# Edits to a minibinder against a molybdopterin synthase sulfur carrier subunit

The target was a bacterial molybdopterin synthase sulfur carrier subunit.

Target sequence: MRIHIKYLVNIRELTGKKQEYVDFPNSSTLKDFADWLQEQYALVLPSRSIMTLLNGKNWNCYPEKIATKVQDGDEIVLFPPISGG

Starting minibinder sequence: NNLTMSQFLDFYDQTMTTLVRLARTGDARRAARRLRRTRRELRREMGDKNDPKGKALLRKLNAIIRAVEQRKSPSAIHAAAKSLHDFIYFLVNQ

Predicted starting complex, target first:
């Protein structure tokens, strides 16, 4: 399944990309996304310096949190908090 | 048509990216020009529809533009930017 990832503001400086599409195995979760992100860019989630949205909603608002399954065509957005950054 | 969350995030990204560059370069004139362009795009997308969340975004952007145009301190510009960030934070935690 294919996931669209967007890197806002100074997050794109950490990844070198404004956005990308990534293929994940079926039944992948936000945990699998976080593991992939750490492998690719050495970015650790959850983080106080990175907000993570799944389809425009903070992942902490989903009942299963980081264990939430991702679906084909989902969008993940990463951006910094204003403070501490 | 009301603004979508994707559009809110795009305008947020444009605005904050401009402010990061301002903090690094000190180029308030260029920052103001880019922010006014962002405001024109926002007004175009809003049209004349009644969109309370879009109007709130426009108010936040206007406050930031005024602070930059008036050459307010970095802390004053940060406070205006924080108001925009807190609004986006509110929207994504609904």
């Amino acid at each position: 399944m294919r996931i669209h990832i967007k890197y806002l503001v100074n997050i794109r400086e950490l990844t070198g990309k404004k956005q990308e599409y990534v293929d994940f195995p079926n039944s992948s979760t936000l945990k699998d996304f976080a593991d992939w992100l750490q492998e690719q860019y050495a970015l650790v989630l959850p983080s106080r310096s990175i907000m993570t949205l799944l389809n425009g909603k903070n992942w902490n608002c989903y009942p299963e949190k980081i264990a939430t399954k991702v679906q084909d065509g989902d969008e993940i957005v990463l951006f910094p908090p204003i403070s501490g950054g | 048509n009301n603004l979508t969350m994707s559009q809110f995030l795009d305008f947020y990204d444009q605005t904050m990216t401009t402010l990061v560059r301002l903090a690094r370069t000190g180029d308030a004139r260029r920052a103001a020009r880019r922010l006014r362009r962002t405001r024109r795009e926002l007004r175009r997308e809003m049209g004349d529809k009644n969109d309370p969340k879009g109007k709130a975004l426009l108010r936040k952007l206007n406050a930031i533009i005024r602070a930059v145009e008036q050459r307010k301190s970095p802390s004053a510009i940060h406070a205006a930017a924080k108001s925009l960030h807190d609004f986006i934070y509110f929207l994504v935690n609904q």

All structures and binding effects described here were computed, and none should be taken as an experimental finding.

Candidate 1. Introduced into the binder, K82→E gave a predicted affinity that was essentially conserved. Binder K82, in helix 4, lay against I82 in the target's C-terminal tail, and the glutamate did the same. Both side chains have a nonpolar stretch before their charged tip, so the contact probably relied on that stretch and was indifferent to the charge. The starting design remained the parent sequence.

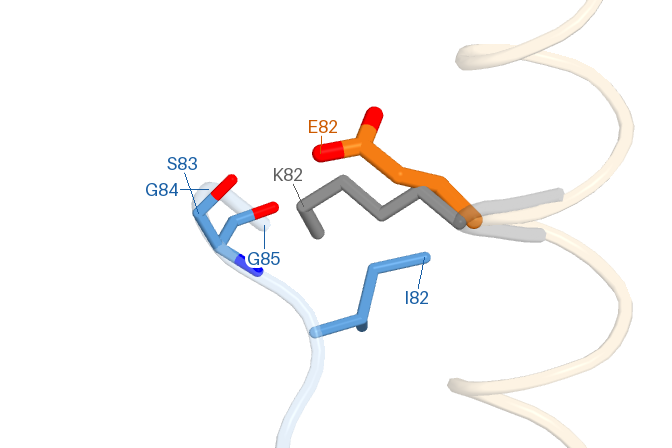
K82→E beside target I82, S83, G84 and G85, with the old side chain in gray, the new one in orange and target residues in blue. Dashes in these pictures mark polar contacts in a single prediction; the text counts only contacts that most of the models share.

Candidate 2. S6→Y + D13→W rendered the binder less potent at binding the target in the prediction. Both positions are in helix 1. Binder S6 had only grazed target K6, whereas the tyrosine lay against target K6, L8 and V77 and hydrogen-bonded to target R12. Binder D13 had contacted target L8, hydrogen-bonded to the backbone of target V9 and formed a salt bridge with target R12. The tryptophan lost these interactions and met target V9, F79, P80 and I82, with the binder docked in a different orientation. The new aromatic contacts apparently did not make up for the aspartate's polar bonds, although the effects of the two edits could not be separated. Neither was kept.

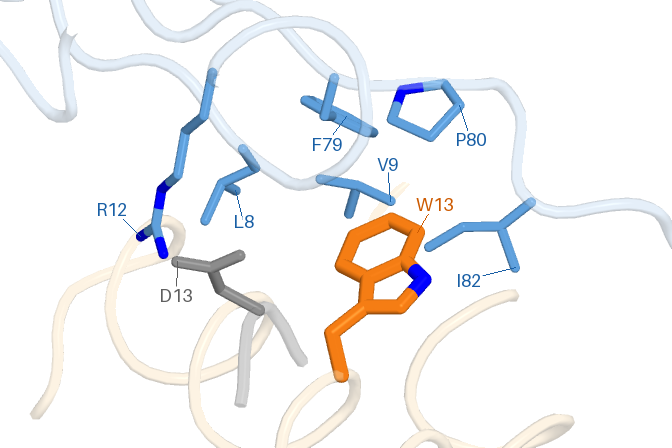
D13→W with target L8, V9, R12, F79, P80 and I82.

Candidate 3. In the M16→G variant, the modelled interaction with the target was strengthened. Binder M16, in helix 1, had rested on target V9, and the glycine only brushed target V9 and I82. Binder Y12, one helical turn away, now lay against target V9 and hydrogen-bonded to the backbone of target P80 and I82, while binder K82 and H85 lost their packing with target I82. Glycine usually destabilizes a helix, but removing the methionine side chain may have let the tyrosine settle against the target. M16→G was carried into the parent sequence.

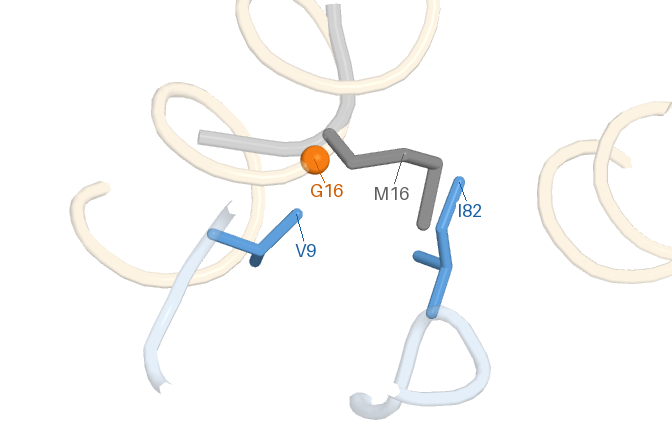
M16→G with target V9 and I82.

Candidate 4. Following D13→E, the binder–target complex showed severely impaired binding in the prediction. The glutamate in helix 1 kept the aspartate's contact with target L8, its hydrogen bond to the backbone of target V9 and its salt bridge with target R12, and it added packing against V9. The losses were elsewhere: binder Y12 came off target V9, binder L84 off target I82 and binder N93 off target C61. New contacts of binder H85 with target F79 and binder V92 with target M51 accompanied them. One reading is that the longer side chain could keep the same polar bonds only by shifting the binder, so that even this conservative edit was costly. D13 was retained.

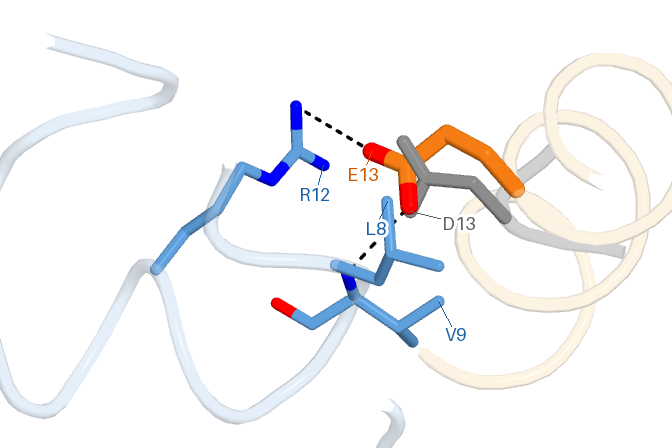
D13→E with target L8, V9 and R12.

Candidate 5. Introduced into the binder, T17→Y gave a computed affinity that was heavily compromised. Binder T17, in helix 1, had hydrogen-bonded to target R12, and the tyrosine lay against that arginine without making the bond. Binder L9 gained contact with target L8, while binder N93 lost contact with target C61. The missing hydrogen bond may have contributed, but these modest changes did not explain so large a drop. The edit was dropped.

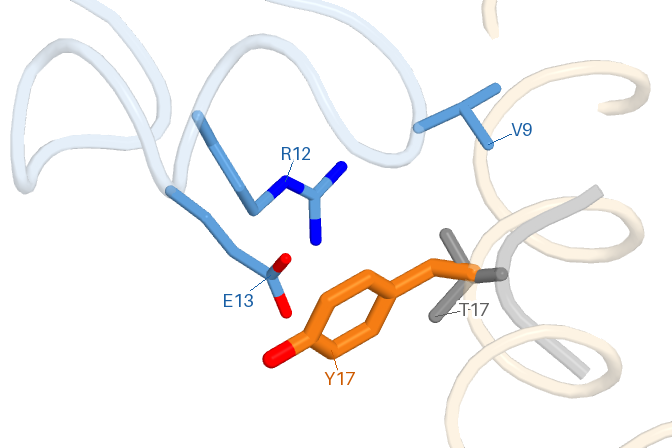
T17→Y with target V9, R12 and E13.

Candidate 6. H85→S + V92→A rendered the binder more potent at binding the target, as modelled. Both positions are in helix 4. Binder H85 had rested on target P81, whereas the serine hydrogen-bonded to the backbone of target I82. At binder position 92, alanine preserved both the valine's contact with target L53 and its backbone-to-backbone hydrogen bond with target N58. Binder L9 gained packing with target L8, and binder N93 lost its packing with target N58. A small hydroxyl side chain suits an exposed stretch of backbone, and alanine favors a helix more than valine does, so either edit could have helped. Both entered the parent sequence.

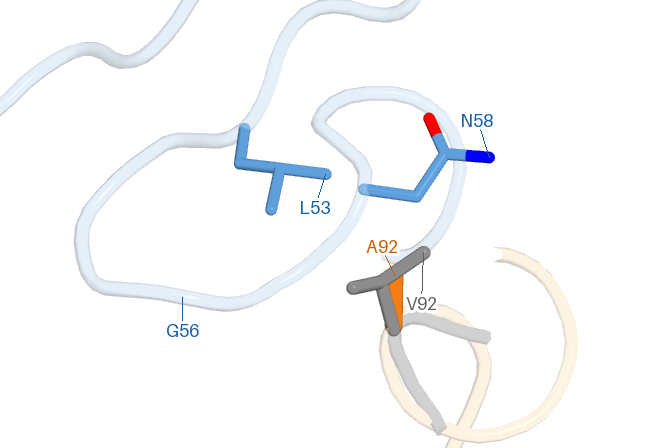
V92→A with target L53, G56 and N58.

Candidate 7. In the L19→V variant, the predicted interaction with the target was preserved. Leucine and valine at this helix 1 position each made only glancing contact with target I82, although binder S85 gained packing against that residue. Position 19 seemed too peripheral for a slightly smaller hydrophobic side chain to matter. The parent sequence kept L19.

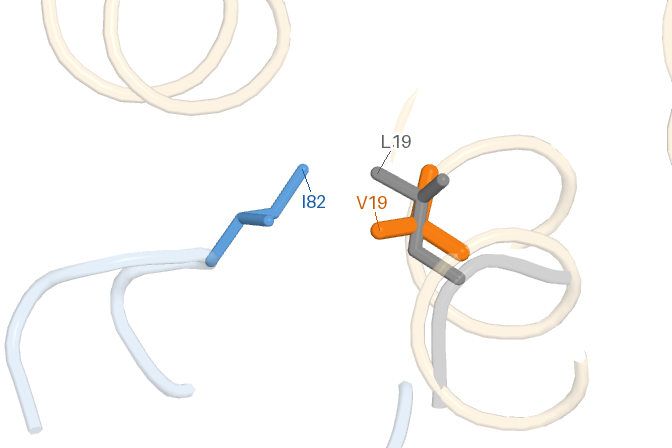
L19→V with target I82.

Candidate 8. Following Y89→R + Q94→L, the binder–target complex showed about the same predicted binding. Binder Y89, in helix 4, had lain against target M51 and F79, and the arginine kept only the M51 contact, presumably through the nonpolar part of its side chain. At the binder's C-terminus, Q94 and its leucine replacement both just skimmed target K57. The aromatic ring at position 89 therefore appeared dispensable, at least in this combination. Neither edit was carried forward.

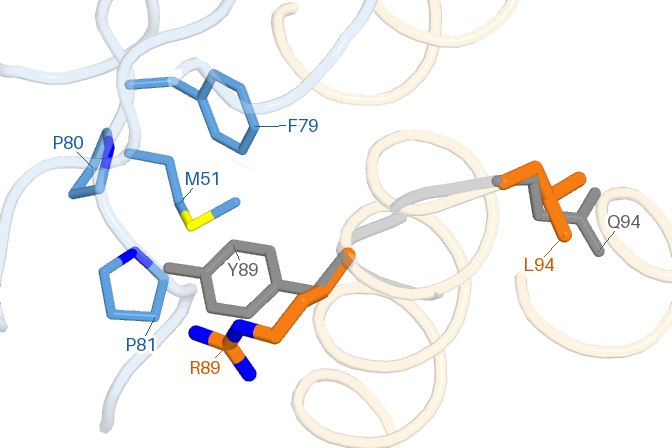
Y89→R + Q94→L, with target M51, F79, P80 and P81 shown.

Candidate 9. Introduced into the binder, Y89→I gave an affinity that was predicted to be improved. Like the arginine before it, the isoleucine contacted target M51 and gave up the tyrosine's contact with target F79. Binder S85, a turn away in helix 4, gained packing against target I82. A compact, wholly nonpolar side chain may have matched the methionine better than a bulky ring or a long charged chain, and may have let the helix sit closer to the target's tail. Y89→I joined the parent sequence.

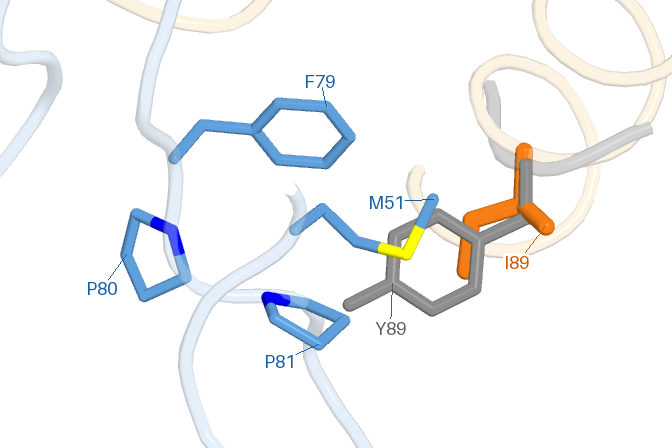
Y89→I with target M51, F79, P80 and P81.

Candidate 10. N93→H rendered the binder neither more nor less potent at binding the target in the prediction. Binder N93, at the end of helix 4, hydrogen-bonded to target N58 and touched target C61. The histidine did both and also packed against N58. Either side chain can donate or accept a hydrogen bond, which probably made them interchangeable here, and the extra contact brought no clear benefit. N93 stayed.

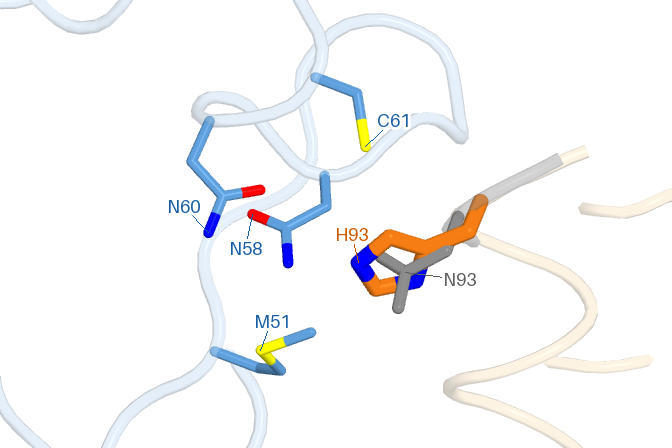
N93→H with target M51, N58, N60 and C61.

Candidate 11. In the Y12→E variant, the computed interaction with the target was weakened. Binder Y12, in helix 1, had lain against target V9 and F79 and hydrogen-bonded to the backbone of target P80. The glutamate hardly reached any of them. The likely cause was the loss of a ring that both covered nonpolar surface and held a hydroxyl within reach of the backbone. A carboxylate is also a poor partner for such hydrophobic surroundings. Y12 was retained.

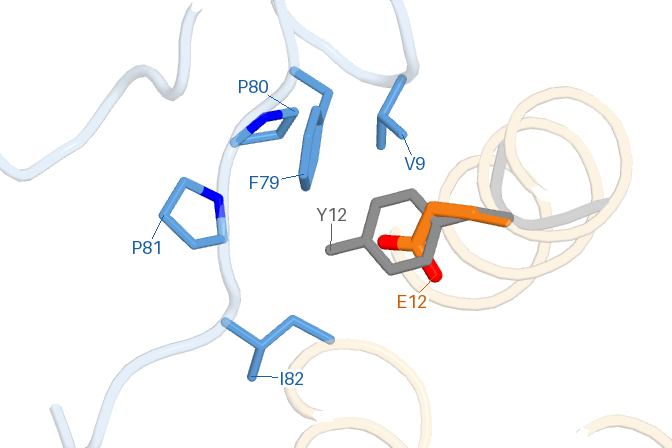
Y12→E with target V9, F79, P80, P81 and I82.

Candidate 12. Following Q94→N, the binder–target complex showed essentially unchanged binding in the model. The binder's terminal glutamine had only brushed target K57, and the shorter asparagine made no lasting contact with the target. There was apparently little to lose at this position. The parent sequence was unchanged.

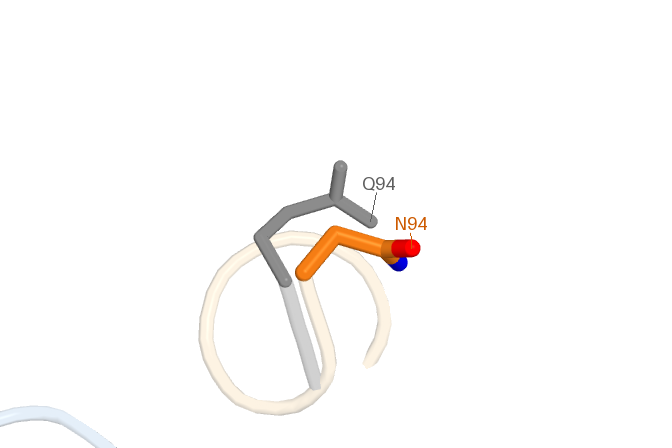
Q94→N, with no target residue near enough to be drawn.

Candidate 13. Introduced into the binder, L9→K + S85→N gave a predicted affinity that was severely compromised. Binder L9, in helix 1, had sat on a hydrophobic patch formed by target strand residues L8, L53, V77 and F79. Binder S85, in helix 4, had packed against target I82 and hydrogen-bonded to its backbone. The variant could not be placed reliably on the target, so its contacts were unknown. Burying a lysine charge in that patch would be expected to be costly, and asparagine may have fitted poorly in the serine's place, but neither edit was tested alone. Both were discarded.

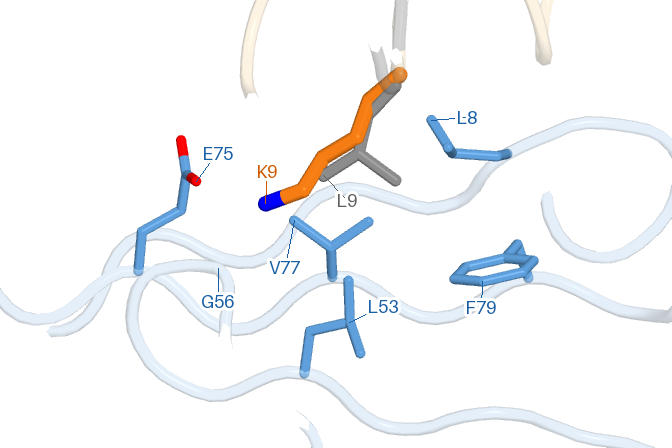
L9→K with target L8, L53, G56, E75, V77 and F79.

Candidate 14. T17→W + Q94→N rendered the binder neither more nor less potent in its predicted binding. The tryptophan in helix 1 replaced the threonine's hydrogen bond to target R12 with packing against target V9, R12 and E13, and binder N94 again made no lasting contact. Binder I89 gained contact with target P81, while binder L9 lost contact with target F79. Since Q94→N alone had been neutral, the tryptophan appeared to be tolerated, perhaps because its broad ring made up for the lost bond. Neither bulk nor loss of that bond could therefore fully explain the tyrosine result in candidate 5, which also came from an earlier parent sequence. Neither edit was kept.

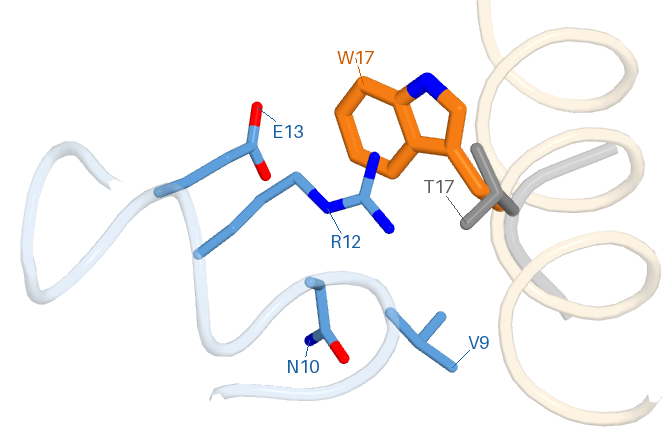
T17→W with target V9, N10, R12 and E13.

Candidate 15. In the H78→E variant, the modelled interaction with the target was preserved. Binder H78, in helix 4, had lain against target I82 and hydrogen-bonded to the backbone of target S83. The glutamate gave up both interactions and touched target G84 instead. The end of the target's tail is glycine-rich and probably flexible, which may have let it accept either partner. H78 stayed in the parent sequence.

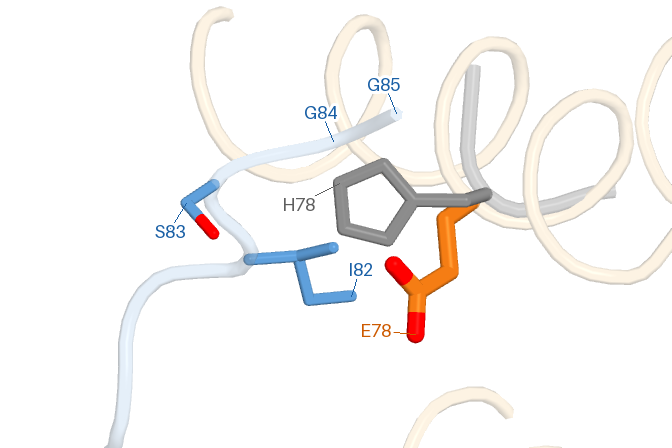
H78→E with target I82, S83, G84 and G85.

Candidate 16. Following S6→D, the binder–target complex showed little change in predicted binding. Binder S6, in helix 1, had grazed target K6, and the aspartate brought a negative charge close to target E75. Any repulsion may have been softened by solvent at the edge of the interface or offset by the nearby target lysine. The edit was not adopted.

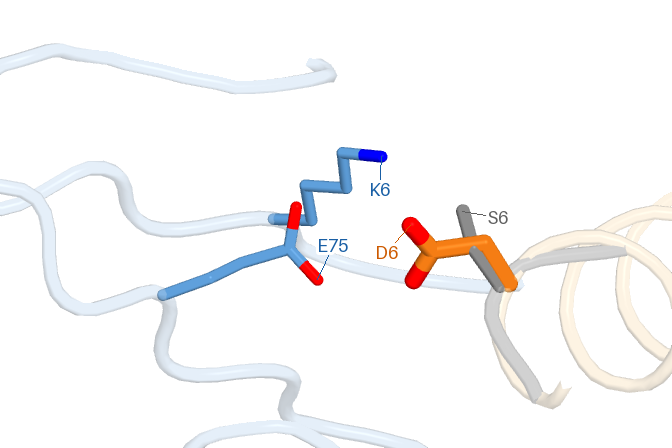
S6→D with target K6 and E75.

Candidate 17. Introduced into the binder, M5→S + Q94→Y gave a computed affinity that was compromised. Binder M5, near the start of helix 1, had rested on target G56, which the serine scarcely reached. The tyrosine at the binder's C-terminus lost the glutamine's slight contact with target K57 and found no stable partner. A glycine leaves its backbone open to a long side chain such as methionine, and other edits at position 94 had been tolerated, so M5→S was the likelier cause, though it was not tested alone. Neither edit was kept.

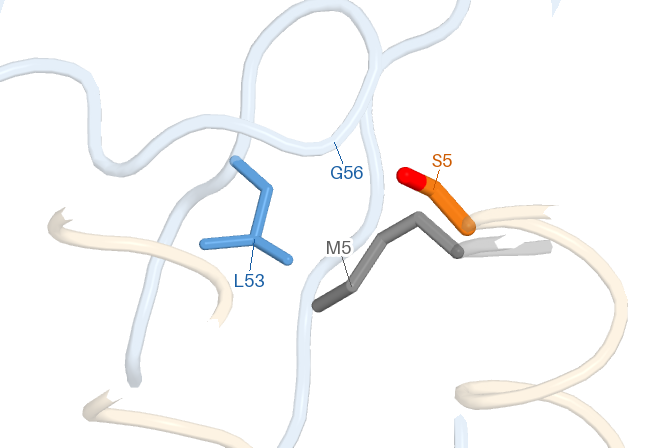
M5→S with target L53 and G56.

The best design overall was candidate 9, which carried M16→G + H85→S + Y89→I + V92→A. It was predicted to bind far better than the starting design, and its interface was modelled with confidence.

Final sequence: NNLTMSQFLDFYDQTGTTLVRLARTGDARRAARRLRRTRRELRREMGDKNDPKGKALLRKLNAIIRAVEQRKSPSAIHAAAKSLSDFIIFLANQ

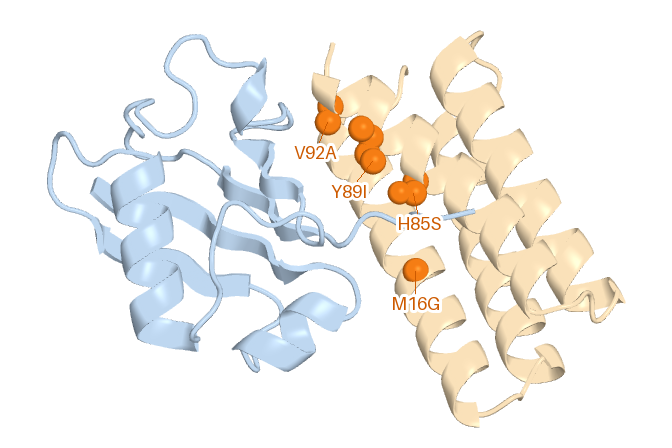
The whole final complex, with the target in pale blue, the binder in pale orange and the side chains that differ from the start as orange spheres.

For this target, the predictions favored a hydrophobic center with closely fitted polar bonds around it. In binder helix 1, that meant leucine at position 9 on target L8, L53, V77 and F79, tyrosine at 12 reaching target V9, F79 and the P80 backbone, and aspartate at 13 bonding to the target V9 backbone and R12. Glycine was preferred to methionine at 16, and a long side chain at 5 probably helped by covering target G56. Binder T17 and R24 paired with target R12 and E13, although position 24 was never varied.

In binder helix 4, the predictions favored compact side chains: isoleucine at 89 against target M51 and, as a pair, serine at 85 for the target I82 backbone and alanine at 92 beside target L53 and N58. Asparagine or histidine at 93 supplied a hydrogen bond to target N58. Binder positions 6, 19, 78, 82 and 94 each tolerated a single edit without gain. The predictions argued against glutamate at 12, lengthening the aspartate at 13 and tyrosine at 17. Less certainly, because these edits came in pairs, they also argued against a charge at 9, an aromatic ring at 13 and a short side chain at 5.